# Recognition of a yeast CoA-binding domain by a helical minibinder

The target is a CoA-binding domain-containing protein from Saccharomycetales, possibly a single domain of it.

Target sequence: MAFFGNRTYLVVGASKNPEKYGYKVLKWYLDRNLNVVPINPTTPEVLGAKTKSSILEALANGHEYSLSVITPPDVSYNSLKEVLESVKGDLVKSIWFQPNSYDEKLISYLNKKGFYKNKGNLIYNDCILVSGDSKI

Starting binder, 88 residues: DEELSELVRELERLLRNLRPTSKEAFIDALERVKKDAGANDEDTSDDYMDAFAALQKFFKSGGSSDDKLIRKARAAARKFLRRARHSQ

Predicted structure:
């Protein structure tokens, strides 16, 4: 399943600090008028978009989601494990890790959950700011 | 830290011999330095992401002799290397 399509996008690790990748990636989505929601546990708003405190808080029936993940590897693992083991886990269709947001343990877990590079529903070793436009 | 020094020397060698067909070697070397240095603090992580993005951009351009992209990739990678060494 492709990352881009009829999806709601989540920026997991959105930041109000313009020097952080969580800000830059959110801006990338907003500049392209993609339907995106920033995820941040403490910041109520980034770049004019209201945040959700967690992935689970953002997931709503009737929508399919693609996740841009920009959290440290252990945070990414805990967040994705929580979501994918929940009843809402099937709403998550594709995951794109920014550099430094995952480790081998997390990739192995996601493979067990049906996310693979060769299925097109898992992207890593790739920065969306560089290659995202060629994939829209 | 002796393994880290060796990894840093290898990455510097790759940066001096910048070759378009070596994208995987650069990314692998960058990742090994990050892993060995335990580079989990915000500033080191940001420098890693900058280095990764600059190298990716250079290689997507076909790795041609665009001096601006080459200089940016080298500068970002060296900045990451400096910070990773100090985080030891």
């Amino acid at each position: 399943m492709a990352f881009f399509g009829n999806r709601t996008y989540l920026v997991v690790g959105a930041s109000k600090n313009p020097e952080k990748y969580g800000y830059k990636v959110l801006k990338w989505y907003l500049d392209r008028n993609l339907n995106v929601v920033p995820i941040n546990p403490t910041t109520p708003e980034v770049l004019g978009a209201k945040t959700k405190s967690s992935i689970l808080e953002a997931l709503a029936n009737g929508h399919e989601y693609s996740l841009s993940v920009i959290t440290p590897p252990d945070v990414s693992y805990n967040s994705l494990k929580e979501v994918l083991e929940s009843v809402k886990g099937d709403l998550v269709k594709s995951i794109w890790f920014q550099p430094n947001s995952y480790d081998e343990k997390l990739i192995s877990y996601l493979n067990k959950k049906g996310f693979y590079k060769n299925k097109g529903n898992l992207i890593y070793n790739d920065c969306i700011l560089v290659s995202g436009d060629s994939k829209i | 830290d002796e393994e880290l020094s060796e990894l840093v020397r290898e990455l510097e060698r790759l940066l001096r011999n910048l070759r378009p067909t070596s994208k995987e070697a650069f990314i692998d070397a960058l990742e090994r330095v990050k892993k060995d240095a335990g580079a989990n603090d915000e500033d080191t992580s940001d420098d890693y992401m900058d280095a990764f993005a600059a190298l990716q951009k250079f290689f997507k351009s076909g790795g041609s002799s665009d001096d601006k992209l080459i200089r940016k990739a080298r500068a970002a990678a060296r900045k990451f290397l400096r910070r990773a060494r100090h985080s030891q």

The site consists largely of target loops, including Lys20, Ile70 to Pro72, Pro99 to Tyr102 and Asn125 to Cys127, alongside the helical residues Tyr21, Lys24 and Val130. The binder engages it mainly through helix 3, with help from helix 2.

All complexes here are computer models, and the binding outcomes are predictions drawn from them, not measurements. Each mutant is compared with the parent sequence, the best design up to that point.

## 1. Asp50Ser + Phe52Tyr + Lys57Leu

This mutant gives a large predicted loss and is discarded. In the parent, Asp50 hydrogen-bonds to target Tyr21, Phe52 rests on target Pro99, Asn125 and Asp126, and Lys57 grazes target Val130. The mutant has no reliably modelled binding mode, so the individual effects are unknown.

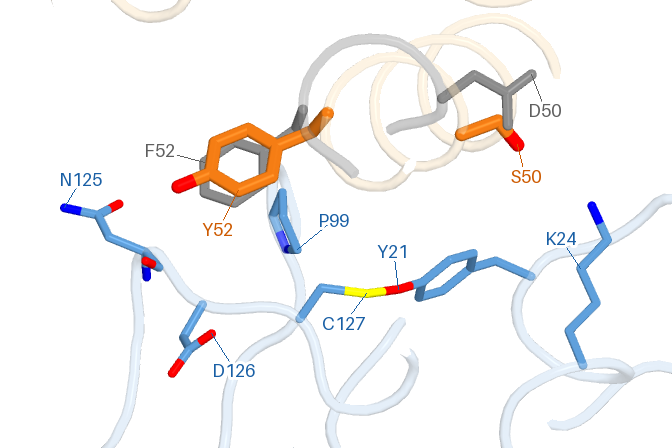
Phe52Tyr and Asp50Ser near target Tyr21, Pro99 and Asn125, with old side chains gray, new ones orange and target residues blue. Each close-up shows one of several predicted models, with close polar atoms joined by dashes; the discussion ignores those that don't recur across predictions.

## 2. Glu42Asp + Ser45Arg + Lys60Asn

Predicted affinity rises, and this mutant becomes the parent sequence. On helix 3, Ser45 hydrogen-bonds to target Asn100, whereas the longer Arg45 reaches the backbone of both Ile70 and Asn100 and lies against Pro72. Arginine is well suited to donating bonds to exposed loop carbonyls. Asp42 gives up the salt bridge to target Lys20, and position 60 stays peripheral. Arg45 is a plausible contributor, but is not isolated.

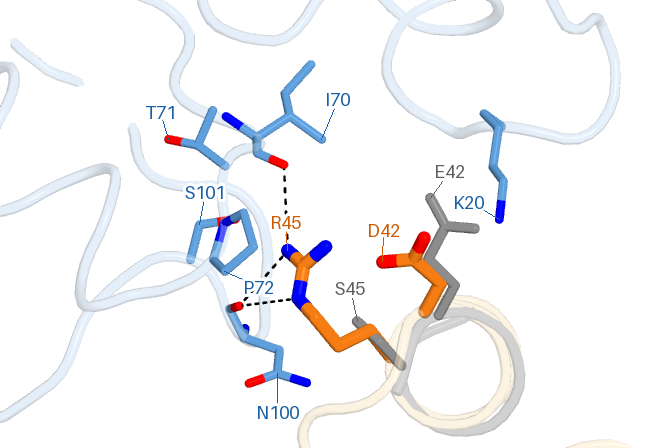
Ser45Arg and Glu42Asp with target Lys20, Ile70, Pro72 and Asn100.

## 3. Asp42Glu

Computed binding holds level, and the parent stays. The longer glutamate restores the salt bridge to target Lys20, apparently to little benefit. This suggests that the previous gain arises at position 45 or 60.

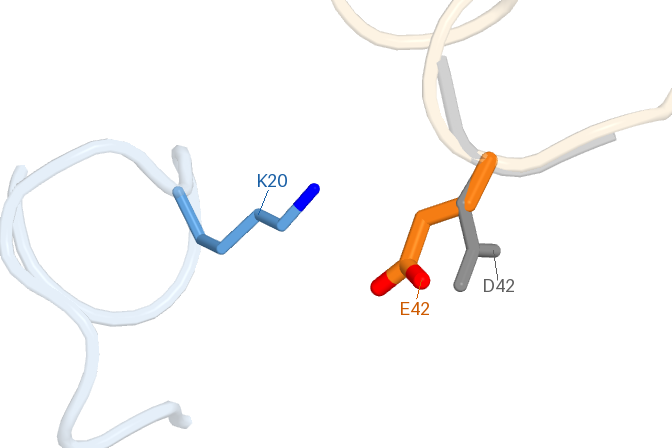
Asp42Glu beside target Lys20.

## 4. Lys34Val

The result is a predicted gain, and Val34 is carried forward. Lys34, on helix 2, hydrogen-bonds to target Asn100 and presses against it, while valine only skims it. Meanwhile, the binder's Arg45 adds hydrogen bonds to target Ser101 and the Thr71 backbone. Removing a long, positively charged neighbour may let the arginine settle more favorably.

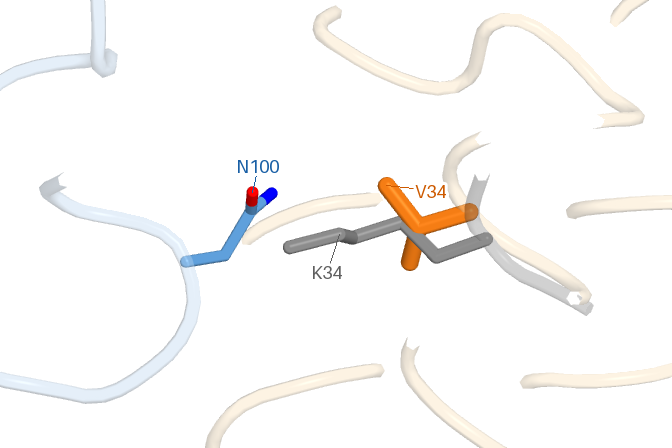
Lys34Val beside target Asn100.

## 5. Asp46Gln + Ala53His + Phe58Leu

Predicted affinity falls, so the parent is kept. Gln46 trades the aspartate's salt bridge with target Lys20 for a bond to the Glu19 backbone and contact with Tyr21. His53 leans on target Val130, which alanine scarcely reaches, and position 58 stays clear of the target. The binder's Asp43 also loses its pairing with Lys20. No single mutation can be blamed.

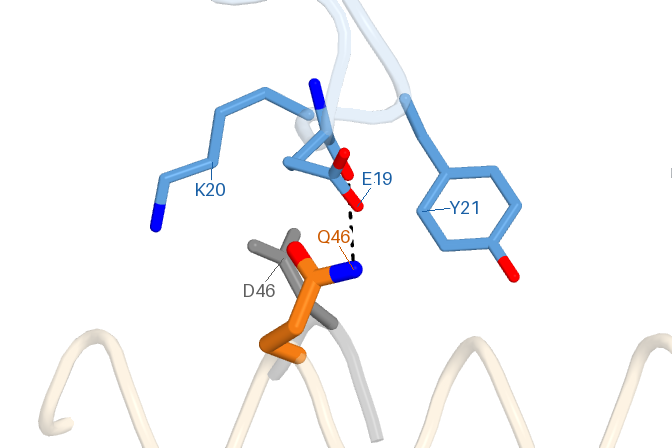
Asp46Gln with target Glu19, Lys20 and Tyr21.

## 6. Ile27Met + Asp46Gln

Computed binding goes up, making this the new parent sequence. Gln46 now lies along target Lys20 and hydrogen-bonds to the Tyr21 backbone, while the binder's Asp42 takes up a salt bridge to Lys20. On helix 2, Met27 gives up the isoleucine's contact with target Asn125. The credit cannot be divided, but a neutral amide at 46 is evidently tolerated.

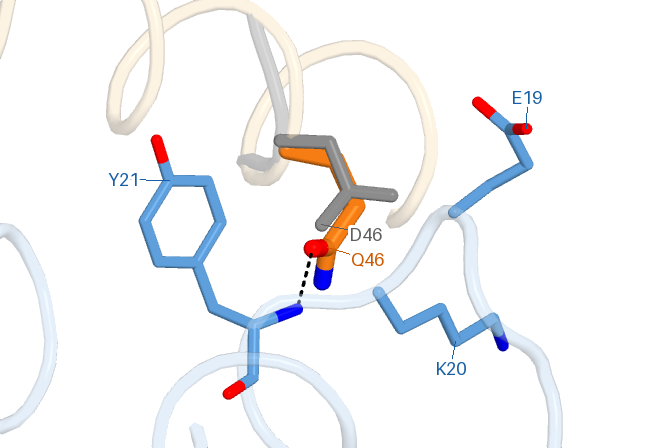
Asp46Gln near target Glu19, Lys20 and Tyr21.

## 7. Ala53His + Ala54Thr + Lys57Ala

Predicted affinity falls sharply, and none of the mutations is kept. His53 bonds to target Tyr21 and touches Leu129, but Ala57 is too short to cover target Val130 as lysine does. Position 54 makes no lasting contact. The binder's Val34 and Arg45 also lose interactions with target Asn100, so the bulkier histidine may be disturbing the wider fit.

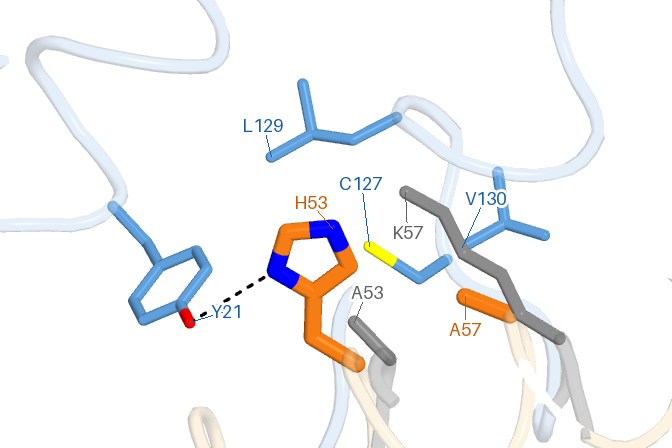
Ala53His and Lys57Ala with target Tyr21, Leu129 and Val130.

## 8. Met49Phe

A predicted loss follows, and Met49 stays. Methionine, in the middle of the helix 3 binding face, sits against target Tyr21 and Ile70. Phenylalanine keeps Tyr21 but exchanges Ile70 for Pro99. Both side chains are hydrophobic, so the flexible chain probably fits this space better than a rigid ring.

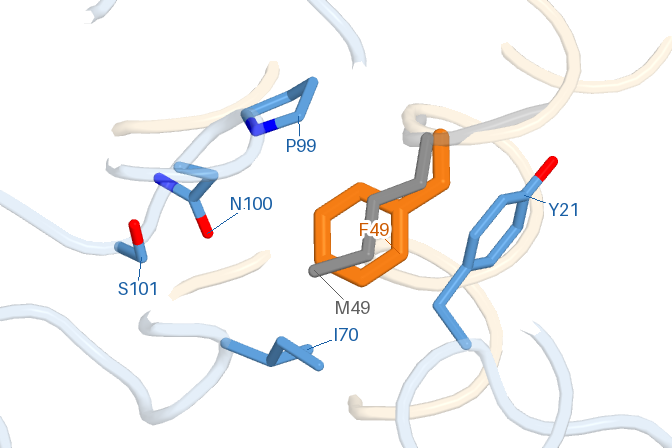
Met49Phe among target Tyr21, Ile70 and Pro99.

## 9. Phe52His + Phe58Leu

Computed binding goes down, leaving the parent in place. Phe52 spans target Pro99, Asn125, Asp126 and Cys127. The smaller, more polar histidine hydrogen-bonds to Asn125 but no longer covers Asp126 or Cys127. Broad ring contact may be worth more than these bonds, although Leu58, away from the interface, could also contribute.

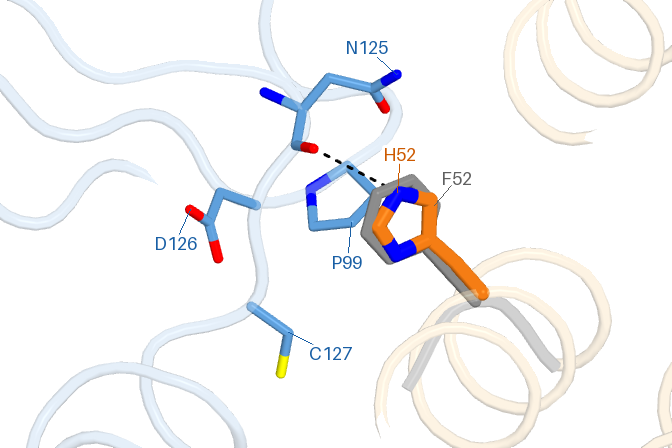
Phe52His with target Pro99, Asn125, Asp126 and Cys127.

## 10. Lys35His + Asp50Asn + Phe52Ile

The predicted loss is large, and the mutant is dropped. In the parent, Lys35 only brushes target Glu104, but Asp50 bonds to target Tyr21 and pairs with Lys24. Asparagine removes that charge, and isoleucine removes the ring at 52. Either could matter, but the modelled complex is too uncertain to show new contacts.

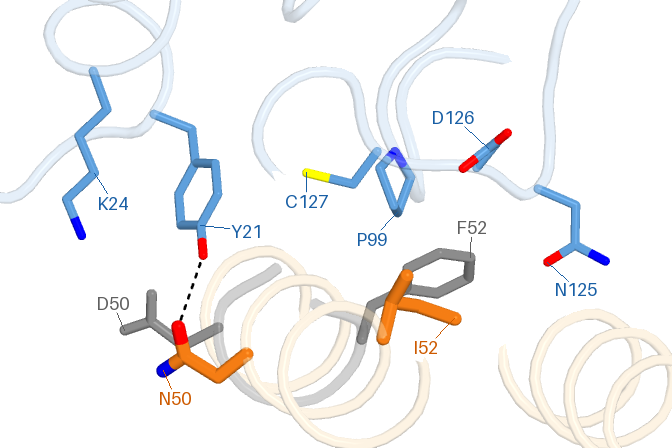
Phe52Ile and Asp50Asn near target Tyr21, Lys24, Pro99 and Asn125.

## 11. Asp42Glu + Ser87Ala

Predicted affinity is essentially unchanged, and the parent is retained. This time Glu42 only skirts target Lys20 and Pro72, losing the salt bridge. Position 87, on helix 4, has no persistent target contact. Once again, the pairing between position 42 and Lys20 seems to matter little.

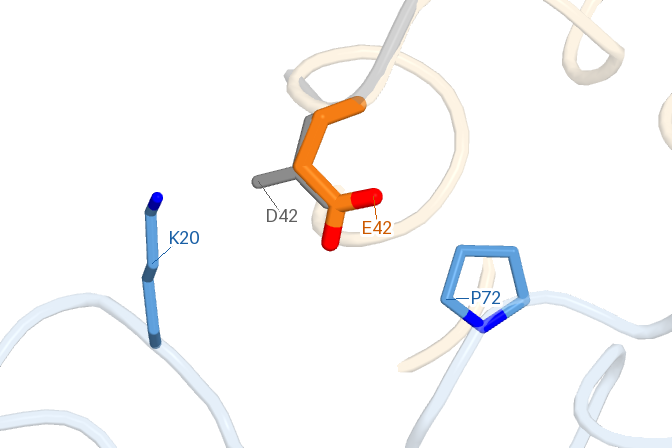
Asp42Glu near target Lys20 and Pro72.

## 12. Gln56Asn

Computed binding goes down steeply, so Gln56 remains. On helix 3, the glutamine hydrogen-bonds to target Asp126 and the Cys127 backbone and rests on Val130. Asparagine offers the same amide on a chain one carbon shorter, and retains only a faint touch on Val130. Reach appears to be decisive.

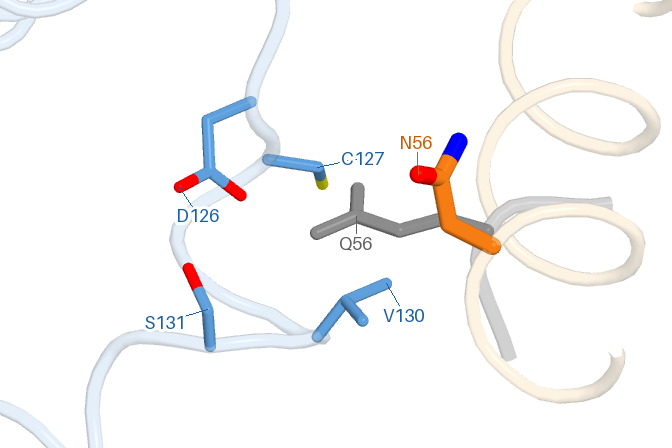
Gln56Asn with target Asp126, Cys127 and Val130.

## 13. Asp36Glu + Ala53His

This pair brings a predicted loss and is set aside. Position 36, on helix 2, has no stable target contact with either acid. His53 meets target Val130, while the binder's Gln46 slips from Lys20 and the Tyr21 backbone toward Glu19. Histidine is the likelier cause, perhaps by nudging helix 3.

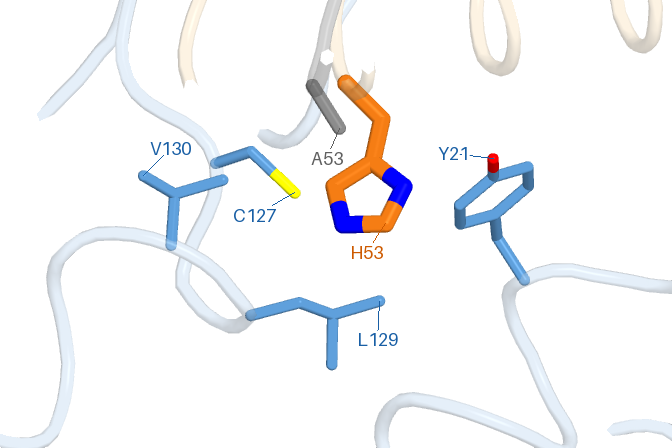
Ala53His near target Tyr21, Cys127 and Val130.

## 14. Ala53Glu

Computed binding stays about the same, and the parent keeps Ala53. Glutamate adds a hydrogen bond to target Tyr21, while other binder contacts with Lys20 and Asn100 rearrange. Position 53 can therefore accept a larger side chain, so any difficulty with histidine may lie in its ring rather than size alone.

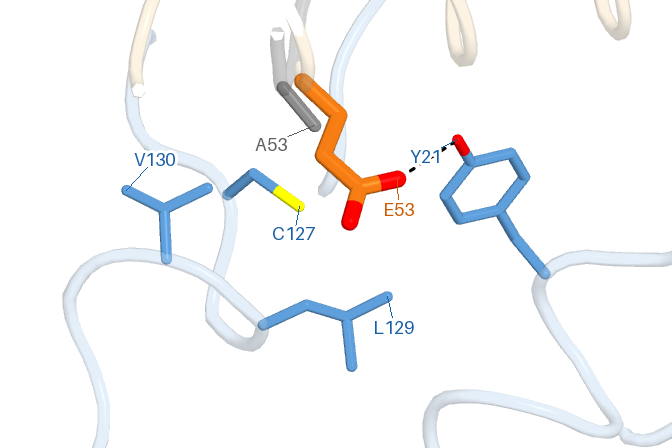
Ala53Glu near target Tyr21, Cys127 and Val130.

## 15. Arg45Gln + Phe52Met + Lys57Arg

Predicted affinity falls a long way, and the parent stands. The mutations replace the arginine that grips the target backbone at Ile70 and Asn100, the ring over Pro99, and the lysine on Val130. No dependable complex emerges, so their effects cannot be separated.

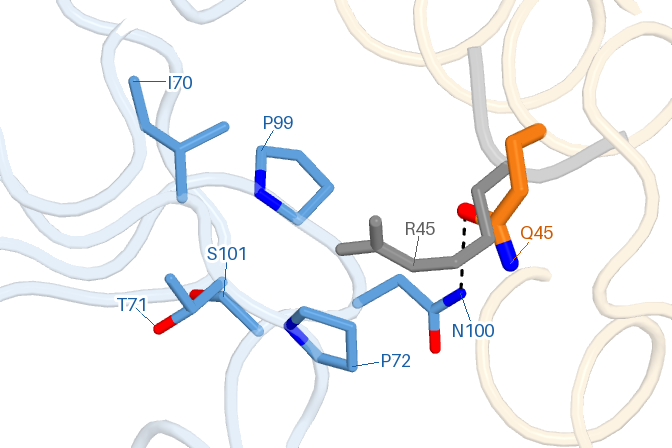
Arg45Gln near target Ile70, Pro72 and Asn100.

## 16. Ala53His + Leu55Ala

The outcome is a predicted loss, and neither mutation is adopted. His53 rests on target Tyr21, while the binder loses interactions with Asn100 and the salt bridge from Asp42 to Lys20. Position 55 makes no sustained target contact, though trimming it could loosen the binder's own fold. Histidine at 53 again accompanies a loss, but never acts alone.

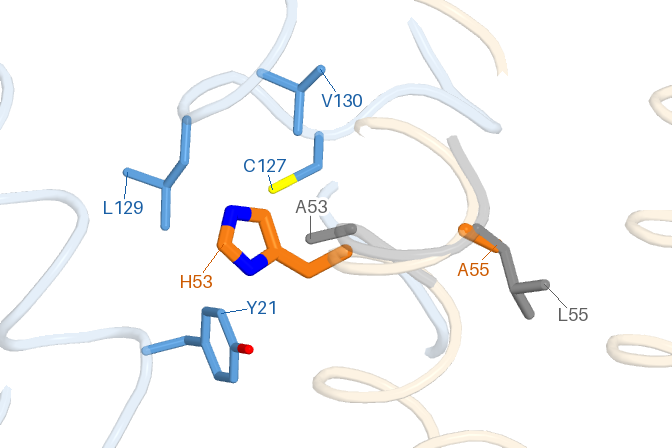
Ala53His, from the mutant with Leu55Ala, near target Tyr21 and Val130.

## 17. Glu31Leu + Ala53Leu + Gln56Leu

Computed binding goes down markedly, and the mutant is rejected. The leucines all find target surface: Leu31 at Asn100 and Tyr102, Leu53 at Cys127, and Leu56 at Asp126, Cys127 and Val130. But leucine cannot make the hydrogen bonds of Gln56, and the binder shifts, releasing Arg45 from the target's Ile70 backbone. Added hydrophobic contact seems a poor substitute for those polar anchors.

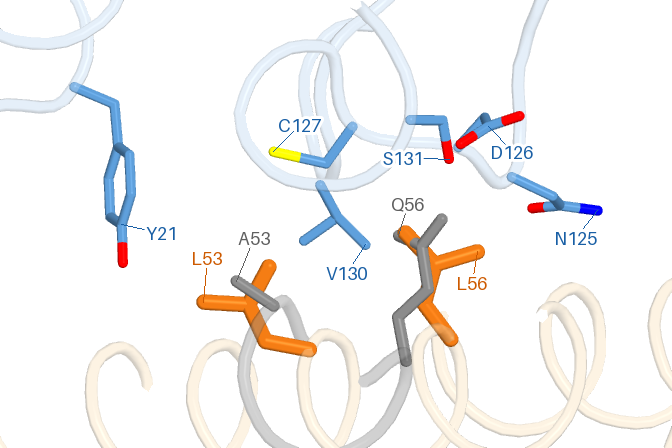
Gln56Leu and Ala53Leu with target Asp126, Cys127 and Val130.

## 18. Phe52Ile

This mutation gives a large predicted loss and is not kept. Phenylalanine covers the target from Pro99 to the Asn125–Cys127 loop, whereas the isoleucine mutant has no credible modelled placement. Hydrophobicity alone appears insufficient without the broad, flat ring. This mutation could by itself account for the result of mutant 10.

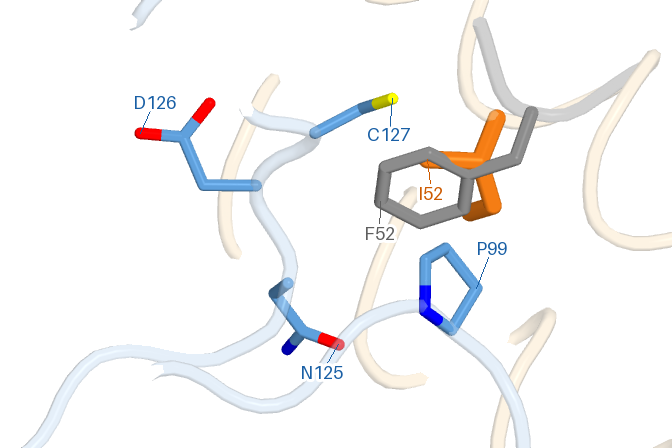
Phe52Ile near target Pro99, Asn125, Asp126 and Cys127.

## The resulting design

The best design overall is mutant 6, carrying Ile27Met + Lys34Val + Glu42Asp + Ser45Arg + Asp46Gln + Lys60Asn. Its predicted affinity is far above that of the start, and its interface is modelled with confidence.

Final sequence: DEELSELVRELERLLRNLRPTSKEAFMDALERVVKDAGANDDDTRQDYMDAFAALQKFFNSGGSSDDKLIRKARAAARKFLRRARHSQ

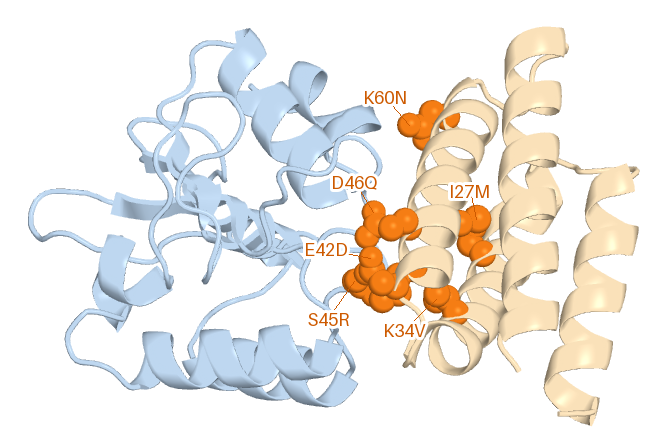
The final complex, with the target pale blue, the binder pale orange and side chains that differ from the start as orange spheres.

## What this target asks of a binder

The predictions favor a helix 3 face built around phenylalanine at 52, covering target Pro99 and the Asn125–Cys127 loop, and glutamine at 56, long enough to bond with Asp126 and Cys127. They also prefer flexible methionine at binder position 49, against target Tyr21 and Ile70, and valine over lysine at 34, beside target Asn100.

With less direct evidence, they favor binder Arg45 for the target's loop backbone, Gln46 beside Lys20, Asp50 for Tyr21 and Lys24, and Lys57 over Val130. Binder Tyr48 rests on target Pro99 and Asn100 but is untested. Position 42 accepts either acid, and 53 accepts alanine or glutamate.

The models argue against replacing the phenylalanine at 52, shortening the side chain at 56, placing phenylalanine at 49 and, less certainly, placing histidine at 53 or exchanging polar anchors for leucines.